The target is a DUF6894 domain-containing protein from Microvirga.

Target sequence: MRRFYFDVLDGDSFTRDDEGLELEDLNAAEAMAVGAAAEIGQYNLPKRLSPEICVRVRDEQGEPVLSVAVAMTVRRKTCADA

Starting nanobody (VHH) binder, numbered sequentially along the chain: QLQLVESGGGLVQPGGSLRLSCAASGFTLSSSWMAWVRQPHGKGLEYIATIITNIGLTYYSDSVKGRFTISRDNAKNTLYLQMNSLKPEDTAMYYCARLGYDDFRIVLYKGQGTQVTVSS

The two are predicted to dock like this:
Amino acid sequence: MRRFYFDVLDGDSFTRDDEGLELEDLNAAEAMAVGAAAEIGQYNLPKRLSPEICVRVRDEQGEPVLSVAVAMTVRRKTCADA
Amino acid sequence: QLQLVESGGGLVQPGGSLRLSCAASGFTLSSSWMAWVRQPHGKGLEYIATIITNIGLTYYSDSVKGRFTISRDNAKNTLYLQMNSLKPEDTAMYYCARLGYDDFRIVLYKGQGTQVTVSS
């Protein structure tokens, strides 16, 4: 078991995770980071306050080990070619 | 209020199979980040399988990958864990859990659990 920390960057808002989670390995940490990014993104990206949500994972030595970014892009089709 | 009720545990011989069920109420399971976690006696929680919301993306720990399958029945608001090729080291209390991001951290809301014992 290893402890991982899940910091969140949402535009100008940065939240440091001081508690962390005890997980078996990096694959588990990735799954948790993806889940967190999806949860936060589902609620915050449609508000269009920030183009991107980033979950940054640190190990117990404080070293970054992975990050997950979720972004929303809206593209409109135009009728200019019709 | 959120409730998670696990069932389907029991005593089984090595190599056997069990299917755990988790009846969810107070929230819609199909739109939720769900997990199965287990706790061997005297040890910490192990996240063994997760399923992420409406995209159906799954994770399995290496200790169970290829042997266990997480699934859900949206009509019954029920989560399942199919456990095959059971080993003595799978002996633990098994919890169904809803995961979320709340109060600036990842949080876990688990049920009361169901005991699985794998022994000759």
């Amino acid at each position: 078991m290893r402890r991982f920390y899940f910091d969140v960057l949402d535009g100008d808002s940065f939240t440091r995770d001081d508690e962390g989670l005890e997980l078996e390995d990096l694959n588990a940490a990735e799954a948790m980071a993806v889940g967190a990014a999806a949860e936060i993104g589902q609620y915050n990206l449609p508000k269009r306050l920030s183009p991107e949500i980033c979950v940054r994972v640190r190990d117990e030595q404080g070293e970054p080990v992975l990050s997950v970014a979720v972004a929303m892009t809206v593209r409109r089709k135009t009728c200019a070619d019709a | 209020q959120l409730q998670l009720v696990e069932s389907g545990g029991g005593l089984v011989q090595p190599g056997g199979s069990l299917r755990l069920s988790c009846a969810a109420s107070g929230f819609t399971l199909s739109s939720s980040w769900m997990a199965w976690v287990r706790q061997p006696h005297g040890k910490g929680l192990e996240y063994i399988a997760t399923i992420i919301t409406n995209i159906g993306l799954t994770y399995y720990s290496d200790s169970v990958k290829g042997r266990f399958t997480i699934s859900r029945d949206n009509a019954k608001n029920t989560l399942y864990l199919q456990m095959n090729s059971l080993k003595p080291e799978d002996t633990a209390m098994y919890y169904c859990a809803r995961l979320g991001y709340d109060d600036f951290r990842i949080v876990l809301y688990k049920g009361q659990g169901t005991q699985v014992t794998v022994s000759s």

All structures and effects on binding described here are a prediction model's estimates, presumably reasonable but not measured.

Binder Tyr101 rests against the target's Val8 and Ile40. What does Y101N do?

The design ranks far worse than the start, and the model cannot place it on the target with confidence. Asparagine is probably too small and polar to cover these nonpolar residues, one on a strand and one on a helix.

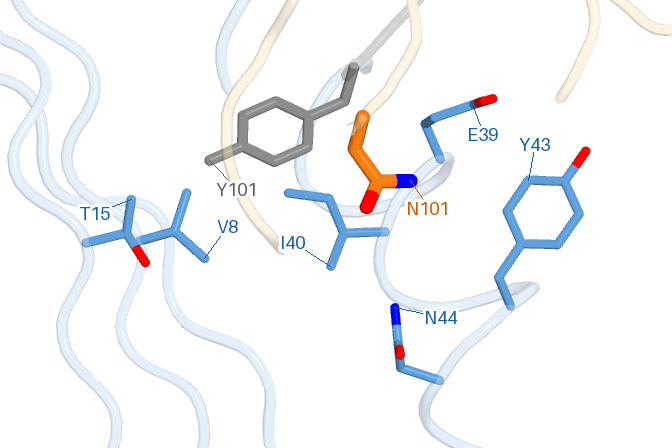
Y101N, with the old side chain gray, the new one orange, and target residues including Val8 and Ile40 blue. These views use one predicted model apiece and draw its polar contacts as dashes; only those that persist from model to model count as bonds in the text.

Binder Trp33 lies along a target helix at Met32, Gly35 and Ala36. How does W33R compare with the start?

It scores far below, with no reliable binding geometry. Glycine and alanine leave a shallow, nonpolar surface that likely suits a broad ring better than a flexible, charged chain.

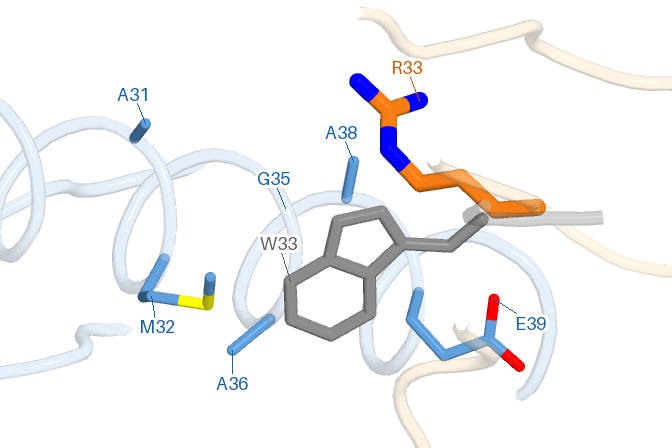
W33R beside target Met32, Gly35 and Ala36.

Binder Gly100 only grazes the target's Glu39. What follows from G100R?

This substitution is predicted to strengthen binding and is carried forward. Arg100 lies against Glu39 and forms a salt bridge with it, while the backbone of binder Tyr101 gains a hydrogen bond to the same glutamate. Pairing with this acidic helix residue plausibly explains the gain.

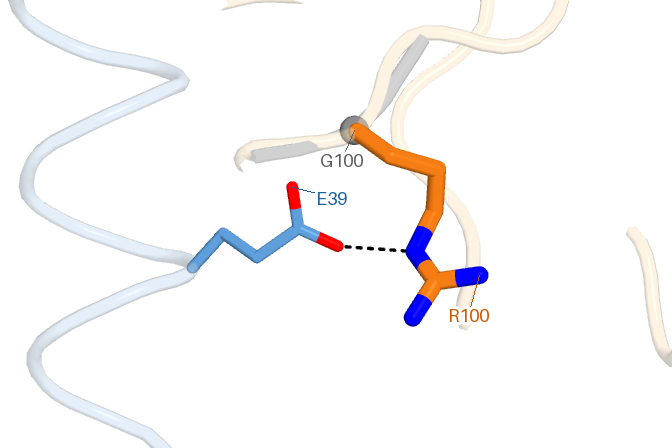
G100R with target Glu39.

Binder Phe104 leans on Thr15 in a target strand. How does the design fare when F104G is added?

It ranks better and becomes the best design so far, carrying both Arg100 and Gly104 forward. Glycine merely brushes target Thr15, Arg16 and Asp17, and binder Ile52 loses its contact with target Gly35. The contacts alone do not explain the gain, though the loop may settle more easily without a ring against Thr15.

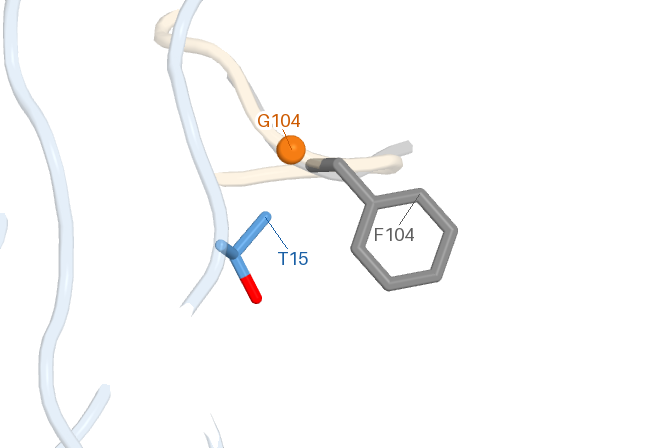
F104G with target Thr15.

With binder Gly104 now skimming target Thr15, Arg16 and Asp17, what is the effect of G104L?

The design scores below the best so far. Leucine presses on Thr15, and binder Ile52 again meets target Gly35. Both contacts recall the phenylalanine version, suggesting that this arrangement is less favorable.

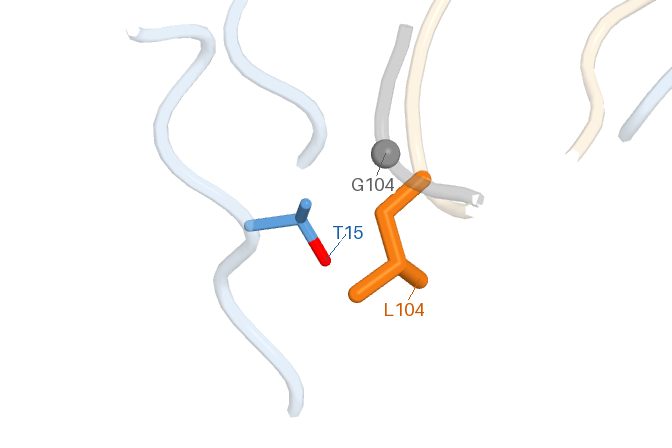
G104L with target Thr15.

Binder Trp33 still covers target Met32, Gly35 and Ala36. What happens with W33K?

Binding is predicted to weaken sharply, and no dependable complex emerges. Lysine and arginine give the same result, which supports the inference that this patch favors a nonpolar ring over a positive charge.

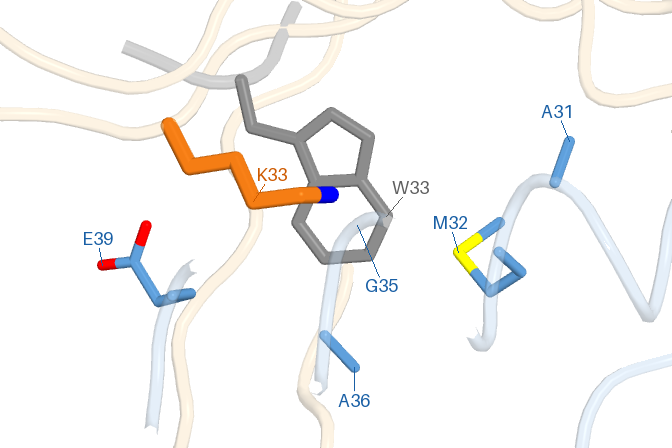
W33K beside target Met32, Gly35 and Ala36.

Binder Asp102 makes no consistent contact with the target. Does D102E matter?

The design ranks about level with the best so far, so Asp102 stays. Glutamate finds no steady partner either, and lengthening the side chain while keeping its charge presumably changes little at the interface.

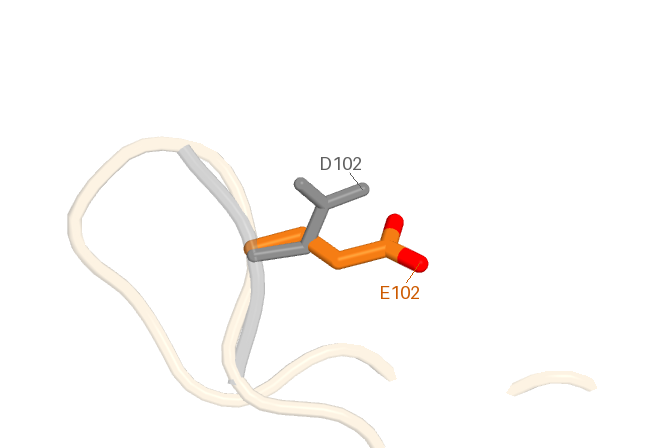
D102E, with no target residue close enough to draw.

Binder Tyr101 touches target Val8 and Ile40, and its backbone hydrogen-bonds to Glu39. Where does Y101I rank?

It ranks worse than the best design so far. Isoleucine meets target Ala36, Glu39 and Ile40, but loses Val8 and the hydrogen bond. Binder Ile52 gains contact with target Val34 and Gly35, while binder Arg105 loses its salt bridge to target Glu19. Nonpolar character alone seems insufficient: tyrosine's reach from helix to strand probably matters too.

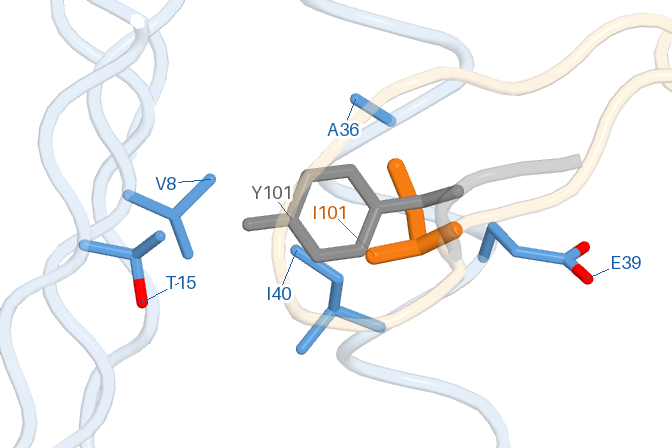
Y101I among target Val8, Ala36, Glu39 and Ile40.

Binder Thr50 scarcely reaches target Met32. What comes of T50W?

The substitution is predicted to diminish binding. Tryptophan settles against target Ala31 and Gly35, and binder Trp33, Ile52 and Asn54 gain contacts with target Glu39, Gly35 and Gln42, respectively. However, binder Tyr59 leaves target Asn27, and binder Tyr101 loses its hydrogen bond to Glu39. The bulky ring may shift the binder, trading useful contacts for less useful ones.

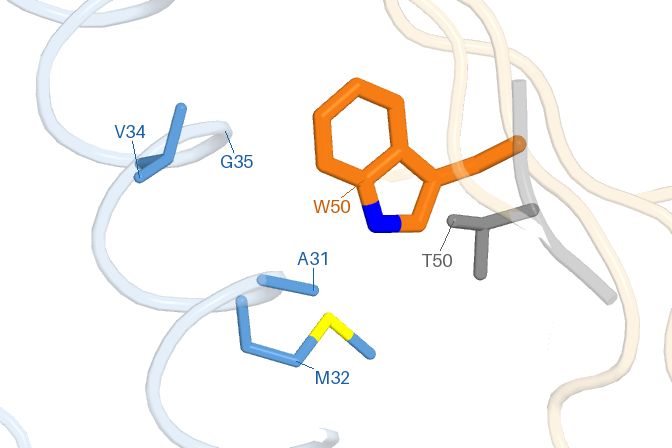
T50W near target Ala31, Met32 and Gly35.

Binder Ile106 nestles among target Phe6, Leu21, Met32 and Ala36. How does I106N score?

It falls far below the best design so far, and its placement on the target becomes uncertain. These residues form a hydrophobic pocket between strands and helix, where an amide would likely shed water without finding good hydrogen-bond partners.

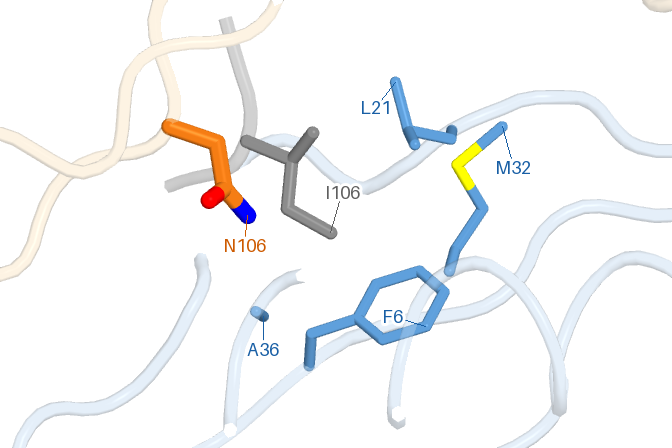
I106N laid onto the earlier design's pose, with target Phe6, Leu21, Met32 and Ala36.

Binder Arg100 forms a salt bridge with target Glu39. What does R100V change?

Predicted binding weakens. Valine hardly reaches Glu39, and both the salt bridge and binder Tyr101's backbone hydrogen bond disappear. Binder Tyr59 also loses target Ala28. New contacts from binder Glu46 and Ile52 apparently cannot compensate, and the results for glycine and valine together suggest that arginine's charge and length are what count.

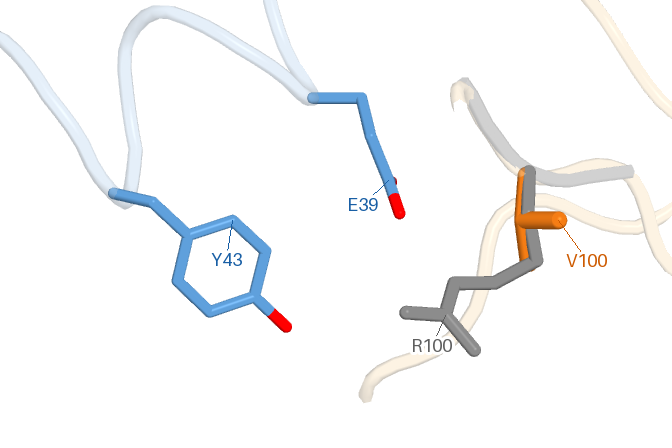
R100V with target Glu39 and Tyr43.

Given binder Thr50's faint contact with target Met32, how does T50D fare?

It ranks worse than the best design so far. Aspartate only brushes target Ala31 and Met32, and a charge may be unwelcome beside these nonpolar residues. As with tryptophan, binder Tyr101's hydrogen bond to target Glu39 is lost, so threonine may help preserve that alignment.

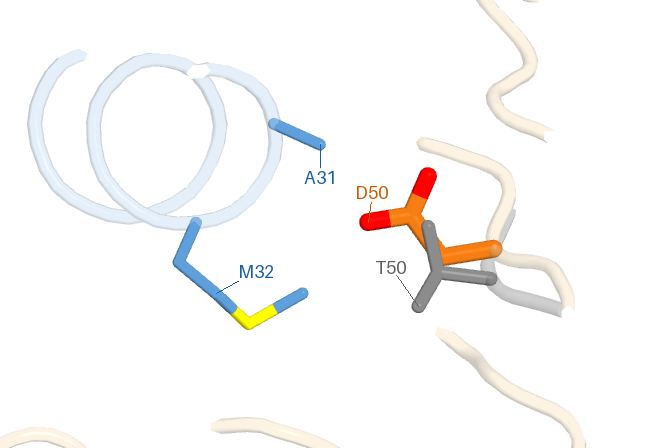
T50D near target Ala31 and Met32.

Binder Ile106 occupies the pocket lined by target Phe6, Leu21, Met32 and Ala36. What about I106F?

This design scores below the best so far. Phenylalanine touches the same residues, while binder Tyr101 gains target Ala36 and binder Arg105 fits less closely against target Glu19. The ring is tolerated better than asparagine, but isoleucine's smaller, branched shape probably fits best.

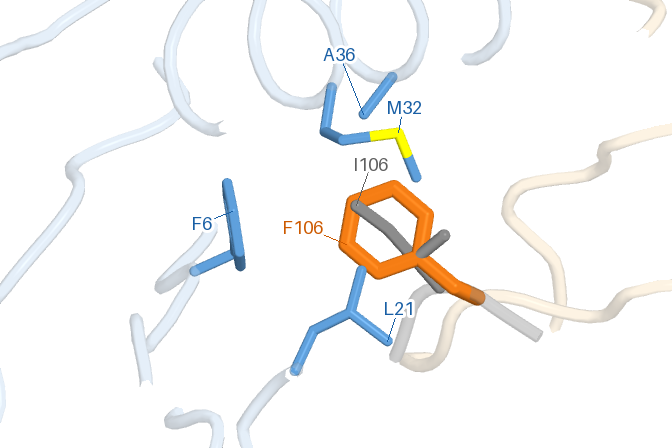
I106F among target Phe6, Leu21, Met32 and Ala36.

Binder Gly104 makes only glancing contact with target Thr15, Arg16 and Asp17. How does G104I compare?

Predicted binding is essentially unchanged, and Gly104 is retained. Isoleucine just grazes Thr15 and Asp17, so glycine's flexibility appears unnecessary. The two lower-ranking residues here, phenylalanine and leucine, both press on Thr15, which may matter more than size alone.

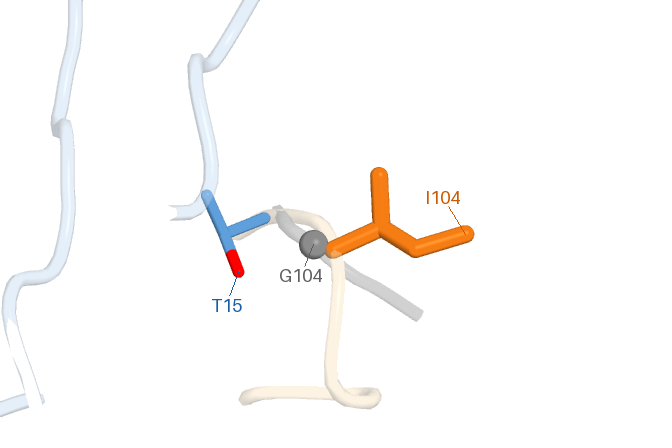
G104I with target Thr15.

Binder Arg105 lies against Glu19 in a target loop and forms a salt bridge with it. What results from R105D?

The substitution is predicted to diminish binding greatly. Aspartate puts a negative charge near target Asp17 and Glu19, probably replacing attraction with repulsion.

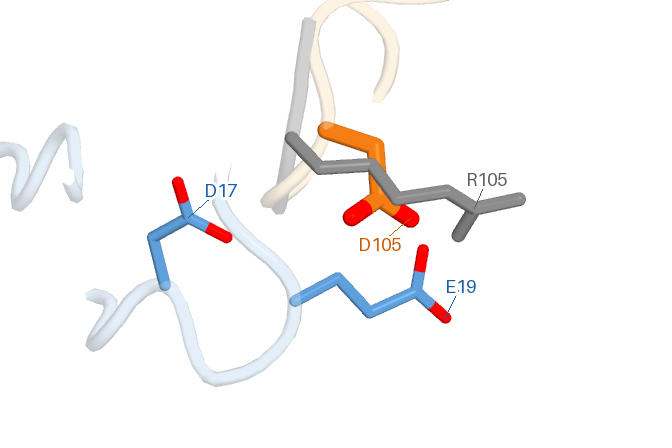
R105D with target Asp17 and Glu19.

Binder Tyr59 spans Asn27, Ala28 and Ala31 on the target helix. Where does Y59I stand?

It ranks worse than the best design so far. Isoleucine keeps only Ala31, although binder Ile52 picks up target Val34 and Gly35. The shorter side chain likely cannot cover this end of the helix as the ring does.

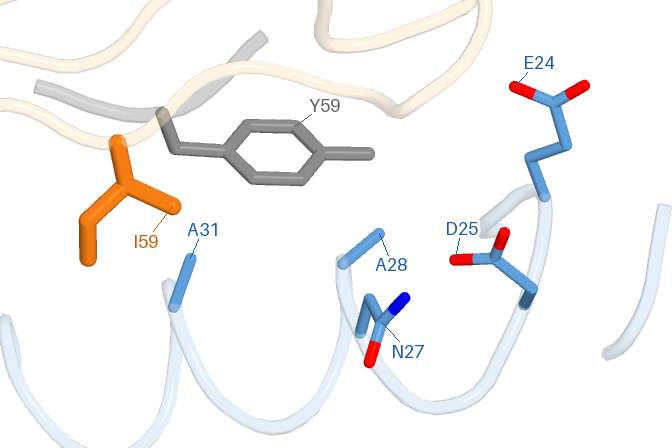
Y59I near target Asn27, Ala28 and Ala31.

The best design overall combines G100R and F104G. It ranks far better than the start, and its interface is predicted with confidence.

Final sequence: QLQLVESGGGLVQPGGSLRLSCAASGFTLSSSWMAWVRQPHGKGLEYIATIITNIGLTYYSDSVKGRFTISRDNAKNTLYLQMNSLKPEDTAMYYCARLRYDDGRIVLYKGQGTQVTVSS

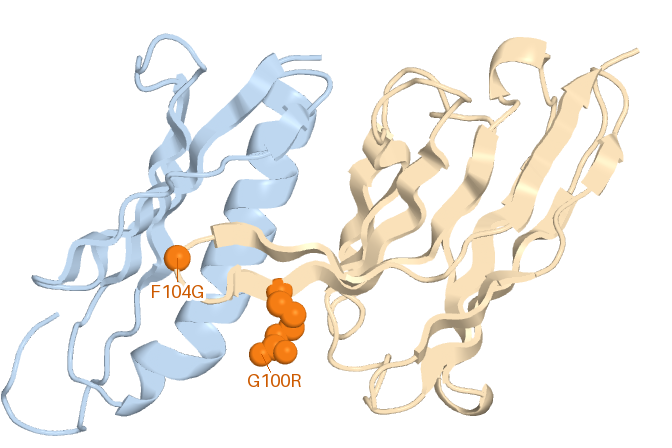
The final complex, with the target pale blue, the binder pale orange, and the G100R and F104G substitutions as orange spheres.

The predictions favor a binder that covers the target's nonpolar helix face and neighboring strands with well-fitted side chains. On the binder, that means aromatic rings at Trp33, Tyr59 and Tyr101, and a branched hydrophobic residue at Ile106. Binder Tyr47 and Leu99 also touch target Met32, though neither is varied here. Around this core, long, positive side chains are favored, with binder Arg100 pairing with target Glu39 and binder Arg105 with target Glu19.

Binder position 50 does best as threonine among the residues tried, and position 104 as glycine or isoleucine, which sit lightly beside target Thr15. The predictions argue against polar or charged replacements in the nonpolar core, a negative charge at position 105, and extra bulk at positions 50 and 106, even when it adds contacts.